Design review of a nanobody against a Deinococcus NUDIX hydrolase

The target was a NUDIX hydrolase from Deinococcus, possibly a single domain of the protein, and the binder was a 125-residue nanobody. All structures were modelled, and computation rather than experiment decided whether a change strengthened, weakened or maintained binding.

Target sequence: MPDIRLPVDGTVFTLRAGILCIRDGKLLVVSGDGFDFRYLPGGAVRTGEGSAQAAAREWTEETGLPPGPLRLAGVVENFFTLNGQTCHEIGFFYRMDAPEHWPGTLTTLLDQFDQRLEWLPLAELDTARVSPAVIRELLDLPPGEVRHLVQRG

Starting nanobody: QVQLVESGGGSVQAGGSLRLSCAASGRIDSFRAMAWFRQAPGKERENVAVISDDGYFIYYAESVKGRFTISRDNAKNTVYLQMNSLKPEDTAVYYCAAQGRLGLPSVSESKYSYWGQGTQVTVSS

Co-folded model of the target and the binder:
């Protein structure tokens, strides 16, 4: 089943599922050397696949760990430019309880430029450029609340 | 199984341009990342550029930044390397490679399980 990633008149349209995993006042993010922003574990939703299934699949592929329970926290319309490419993304963001065998640090430190999973202190969220920035509004929602947000820029 | 076939190599004078293509027998959006590597005579194979399946990670080796552009066309099942302002030092066999679905996108050769046979690029002074 193909990823939902479609060129439309110079814009790439995609559906993405991401995971908000918080432990000990830190958010799990993907980062790398030479990268000026961070983003959440996750990836594109495939045709015929629900966004919760996509979140679970991408989590397992990226971490090697089974996912915990997923709860939808929000849907984000995200309009951005990345590496000269105009993007229009609809992101489904799930809060997830930490897996039982959570690695403290997933370090695949290579000599340079690889990506890694890292625990980002929530106090650093504003300066760390986590994309999309509006996900901060999803981190402290009342149980059962789902929020729709729009991020431009 | 999965086959990757490079094309577009050849000879060009310094300052010229070439566009390499890599056609895949499987869907390129089923890989974590696609990459170009190159091996010059007498040298170790080195990473040139990487593009992840979701486009969030794009990497270029320092020696090619600003001159080379990696791109992907999922509909054509093809990855490209646009090479501009070519230098004699760019002379090498260029390989297309694909990283399997596990892990994060990587620049490390050891993470790439699928390889093309390579295409020769020769840049004369």

Residues are numbered sequentially along each chain, not by an antibody scheme. The site on the target combined an acidic helix (Glu58, Glu61, Glu62), a largely hydrophobic patch (Tyr39, Phe80, Leu82) and a loop containing Phe113, Asp114 and Gln115. The binder's CDR1 lay by the N-terminus and the helix, CDR2 covered the patch, and CDR3 ran from the helix to the loop. Each mutant was made from, and compared with, the baseline, meaning the best design up to that point.

Mutant 1. Y56H changed a CDR2 tyrosine that packed against the target's Arg16, Tyr39, Phe80 and Leu82 and hydrogen-bonded to Glu89. The predicted effect was negative. No reliable pose emerged, so the reason is uncertain, but the smaller, more polar histidine probably could not both fill the patch and reach Glu89.

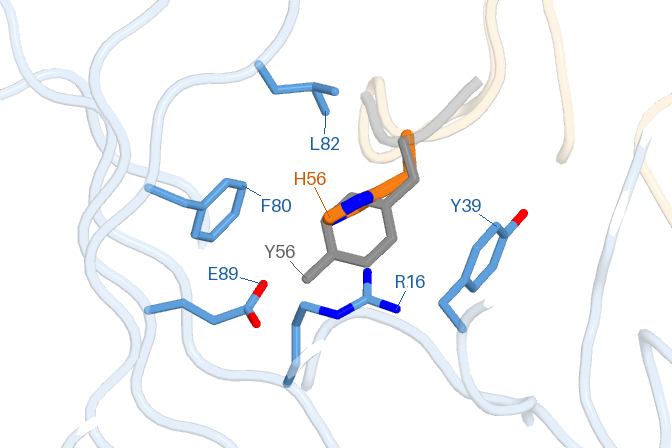
Y56H is shown with the old side chain in gray, the new one in orange, and the target's Arg16, Tyr39, Phe80, Leu82 and Glu89 in blue. Each close-up shows one of several predicted models, with close polar atoms joined by dashes; the text counts only contacts that most of the models share.

Mutant 2. S108T added a methyl group to a CDR3 serine that only grazed the target's Asp114. It outperformed the baseline in silico by a wide margin and was carried forward. Thr108 hydrogen-bonded to Asp114, while the binder's Leu104 gained packing on the target's Leu117 and its Val107 on Asp111. The branched threonine may have steadied CDR3 in a closer-fitting shape.

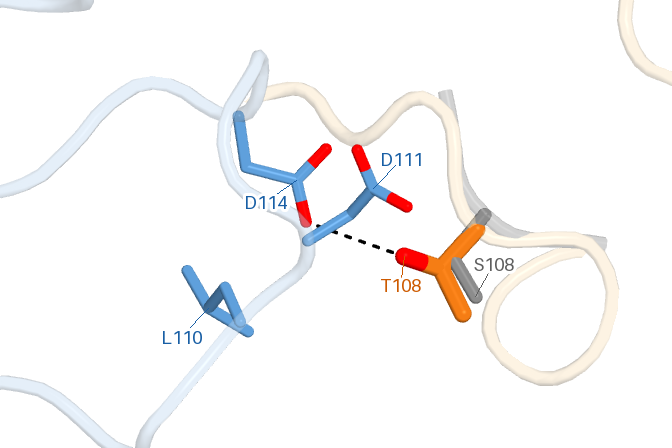
S108T is shown with the target's Leu110, Asp111 and Asp114.

Mutant 3. Y59L replaced the CDR2 tyrosine that rested on the target's Phe113. This was a far poorer predicted binder, and it could not be placed with confidence. Leucine is hydrophobic but lacks a flat ring, which suggests that shape mattered beside Phe113.

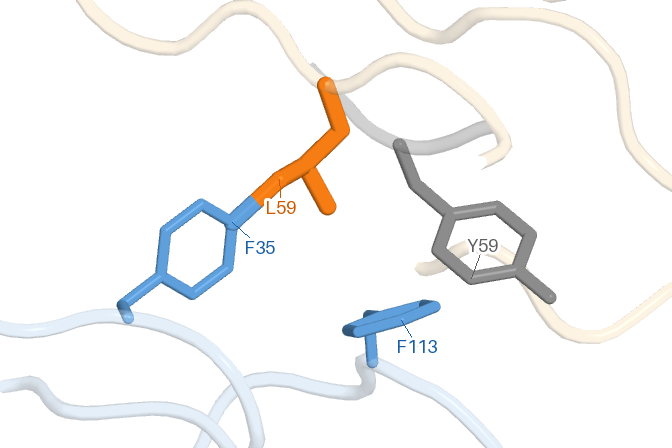
Y59L is shown with the target's Phe35 and Phe113.

Mutant 4. Y59R exchanged the same partner of Phe113 for a long, positive side chain. The substitution was expected to hurt. Arg59 packed on the target's Phe35 instead, and although Val107 gained packing on Asp114, the Leu117 and Asp111 contacts won with S108T disappeared. Arginine's flat tip may imitate a ring better than leucine does, but it apparently could not stand in for tyrosine.

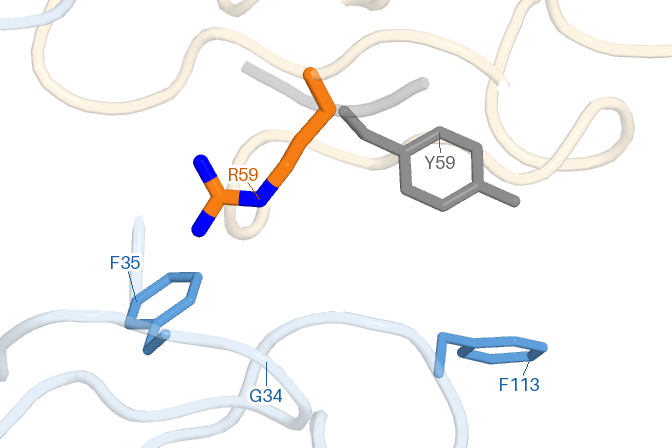
Y59R is shown with the target's Gly34, Phe35 and Phe113.

Mutant 5. S106R enlarged a CDR3 serine that hydrogen-bonded to the target's Asp114. The predicted effect was strongly negative. Arg106 formed a salt bridge with Asp111 and packed on Asp114, but the serine's hydrogen bond was gone, as was the packing of Leu104 on Leu117 and Val107 on Asp111. The charge suited this acidic loop, yet the bulk probably disturbed its neighbours.

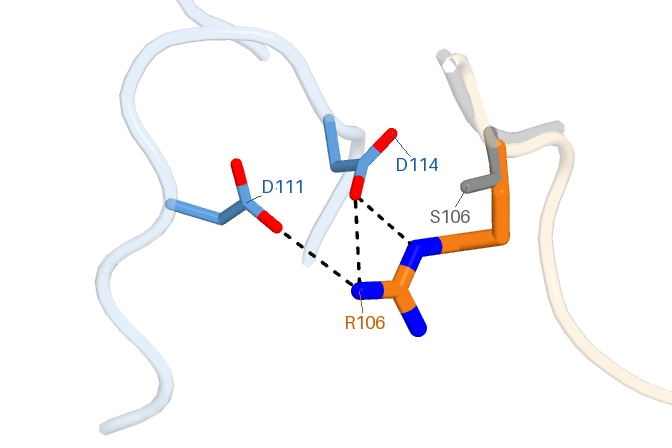
S106R is shown with the target's Asp111 and Asp114.

Mutant 6. P105T replaced a CDR3 proline that only brushed the target's Asp114 and Gln115. It was a better predicted binder and became the baseline, now carrying P105T/S108T. Thr105 packed on Gln115 and hydrogen-bonded to it through both backbone and side chain. Proline has neither a backbone NH nor a hydroxyl, so supplying them plausibly explains the gain. Thr108 gave up its bond to Asp114 and, along with the binder's Lys111, settled against the target's Leu110.

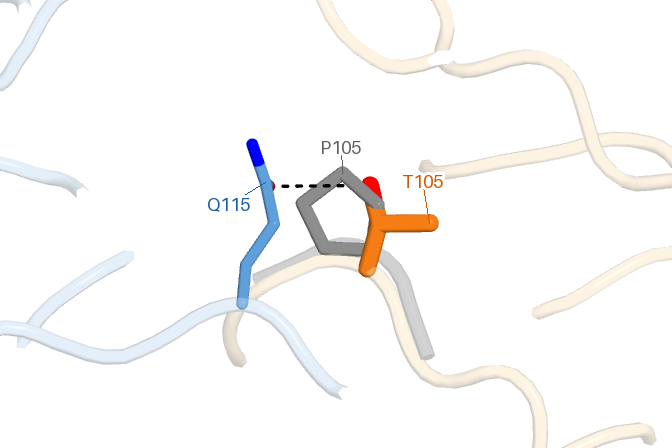
P105T is shown with the target's Gln115.

Mutant 7. F57L removed a CDR2 ring that packed on the target's Gln115. The mutant underperformed badly in silico. Leu57 lay against Phe35, Phe37 and Tyr39 instead, while the binder lost Tyr59's contact with Phe113, Leu104's with Leu117 and Thr105's backbone-to-backbone bond with Gln115. The phenylalanine may have braced the target loop that both CDRs gripped.

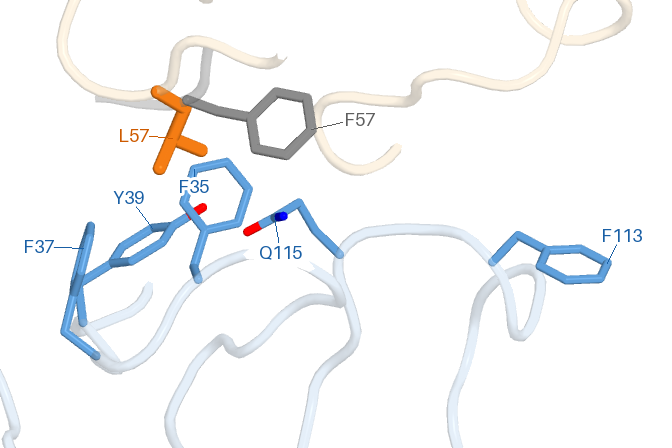
F57L is shown with the target's Phe35, Phe37, Tyr39, Phe113 and Gln115.

Mutant 8. L104K put a charge on the CDR3 leucine nestled among the target's Val30, Glu62, Gln115, Arg116 and Leu117. It was expected to hurt greatly, and modelling gave no dependable pose. Despite the nearby Glu62, burying a charge against Val30 and Leu117 was probably too costly.

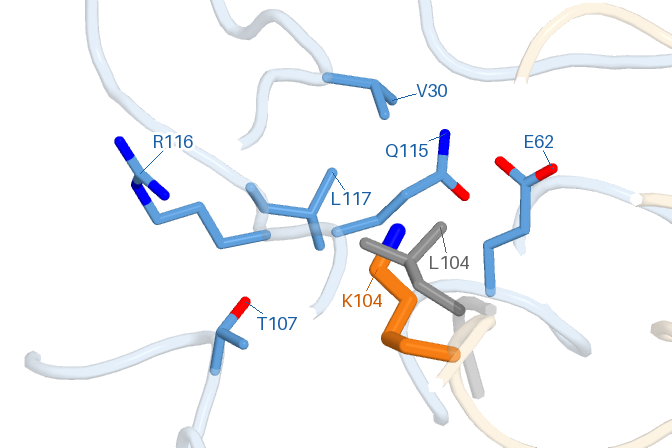
L104K is overlaid on the earlier design's pose with the target's Val30, Glu62, Thr107, Gln115, Arg116 and Leu117.

Mutant 9. K111W swapped the CDR3 lysine lying against the target's Leu110 for tryptophan. The result was a much poorer predicted binder, with no trustworthy placement. The contacts did not explain this, though a large rigid ring may not fit where a flexible chain did.

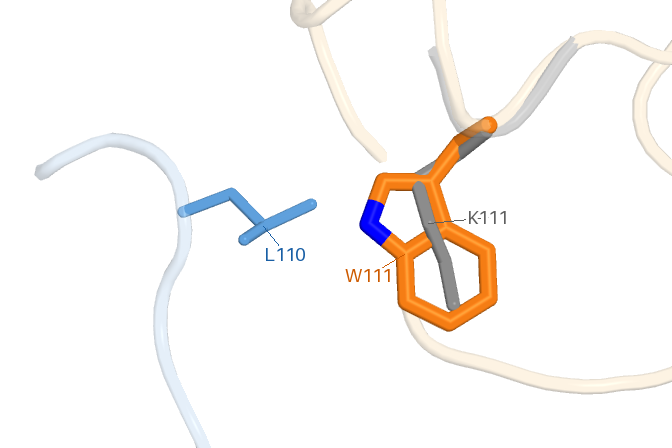
K111W is overlaid on the earlier design's pose with the target's Leu110.

Mutant 10. T105I altered the threonine that packed on and hydrogen-bonded to the target's Gln115. The predicted effect was sharply negative, and the pose was left unresolved. Isoleucine keeps the backbone NH and the branching but trades the hydroxyl for hydrocarbon, suggesting that threonine's polarity or small size mattered too.

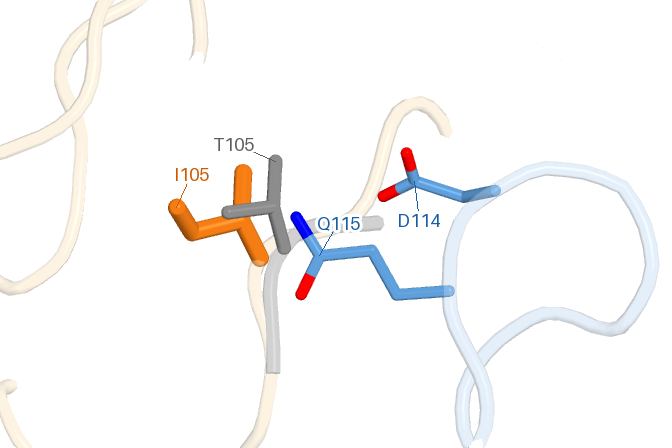
T105I is shown with the target's Asp114 and Gln115.

Mutant 11. S106H placed a ring where the binder's serine hydrogen-bonded to the target's Asp114. It underperformed the baseline heavily in silico. His106 kept a hydrogen bond to Asp114 and added packing, but Thr108 switched to Asp111, Val107 lost that residue, and both Thr108 and Lys111 left Leu110. As with arginine, extra bulk seemed to rearrange the surrounding contacts.

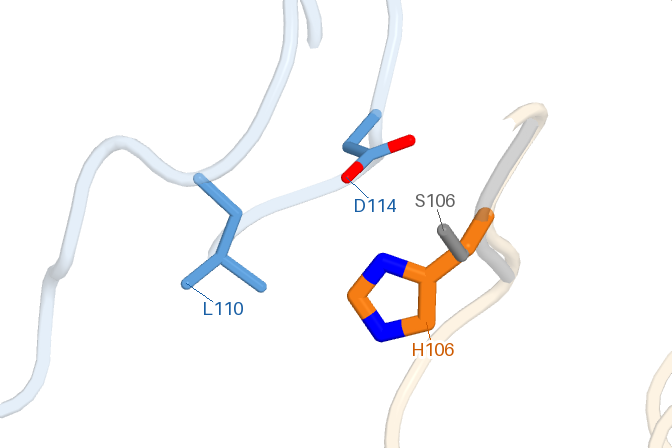
S106H is shown with the target's Leu110 and Asp114.

Mutant 12. Y56F removed only the hydroxyl from the tyrosine that covered the hydrophobic patch and bonded to the target's Glu89. This was expected to hurt severely. Phe56 stayed on Tyr39, Phe80 and Leu82 and gained Phe37, but lost Glu89 and Arg16. Elsewhere, the binder's Asp29 came away from the target's Asp3, and its Val107 from Asp111. The hydroxyl probably fixed the ring's position.

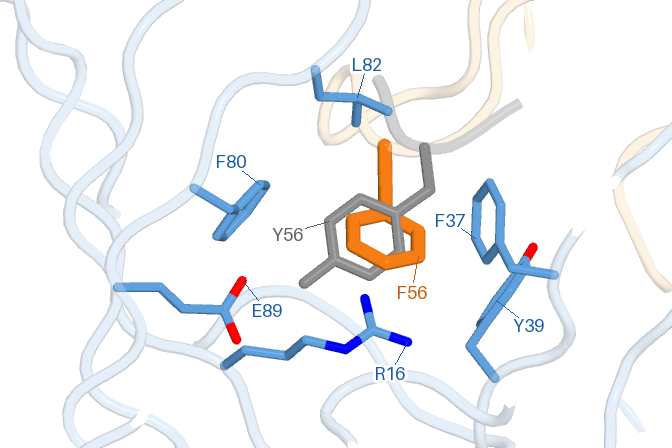
Y56F is shown with the target's Arg16, Phe37, Tyr39, Phe80, Leu82 and Glu89.

Mutant 13. Y56L took away both the ring on that patch and the hydroxyl bonded to Glu89. It was a far poorer predicted binder. Leu56 touched only Tyr39 and Leu82, the pose shifted, and Thr108 and Lys111 lost the target's Leu110. Both nonpolar replacements fared worse than histidine, consistent with this position needing a polar group as well as packing.

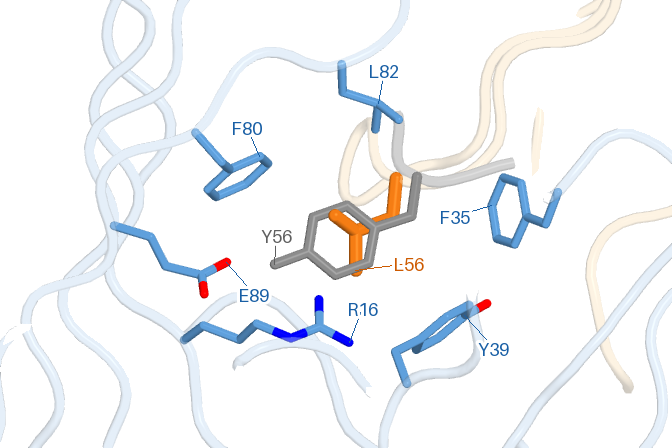
Y56L is shown with the target's Arg16, Phe35, Tyr39, Phe80, Leu82 and Glu89.

Mutant 14. L102V shortened a CDR3 leucine that scarcely reached the target's Glu61. The predicted effect was negative. Val102 made the same marginal contact, so the interface offered no explanation, although a change in CDR3's preferred shape is possible.

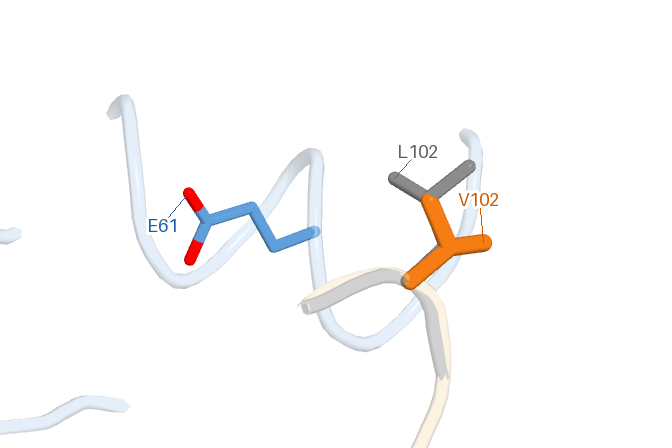
L102V is shown with the target's Glu61.

Mutant 15. T108R replaced the threonine packed against the target's Leu110. It underperformed in silico. Arg108 packed on Asp111 instead, without forming a salt bridge. Since threonine also surpassed serine, a compact, branched side chain seemed to fit best here.

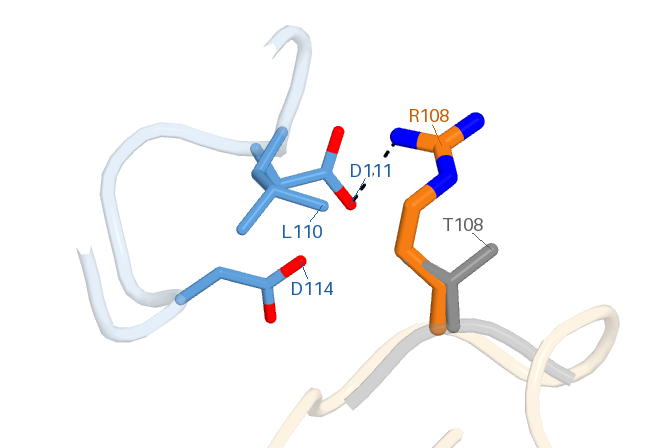
T108R is shown with the target's Leu110, Asp111 and Asp114.

The best design overall was P105T/S108T. It was a far better predicted binder than the starting nanobody, though its interface was modelled with only moderate confidence.

Final nanobody: QVQLVESGGGSVQAGGSLRLSCAASGRIDSFRAMAWFRQAPGKERENVAVISDDGYFIYYAESVKGRFTISRDNAKNTVYLQMNSLKPEDTAVYYCAAQGRLGLTSVTESKYSYWGQGTQVTVSS

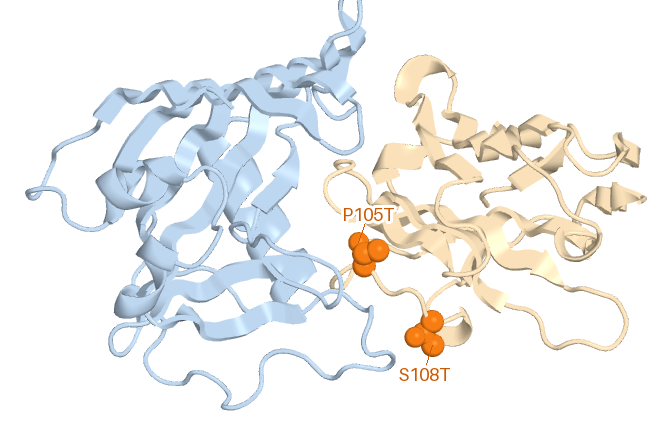
The final complex is shown with the target in pale blue, the binder in pale orange and the side chains of P105T/S108T as orange spheres.

For this target, the predictions favored aromatic residues in CDR2: Tyr56 on the hydrophobic patch with its hydroxyl at Glu89, Phe57 on Gln115 and Tyr59 on Phe113. In CDR3 they favored hydrophobic Leu104 between the target's Val30 and Leu117, followed by small hydroxyl-bearing residues, with Thr105 at Gln115, Ser106 at Asp114 and Thr108 at Leu110. The binder's Leu102 and Lys111 were best left alone. Its Arg32 and Arg101 formed salt bridges with the acidic helix and its Asp54 with Arg16, but these positions went untested. The predictions disfavored removing the CDR2 rings or the hydroxyls at 56 and 105, burying a charge at 104, and adding bulk at 106, 108 or 111, even where that made a new contact.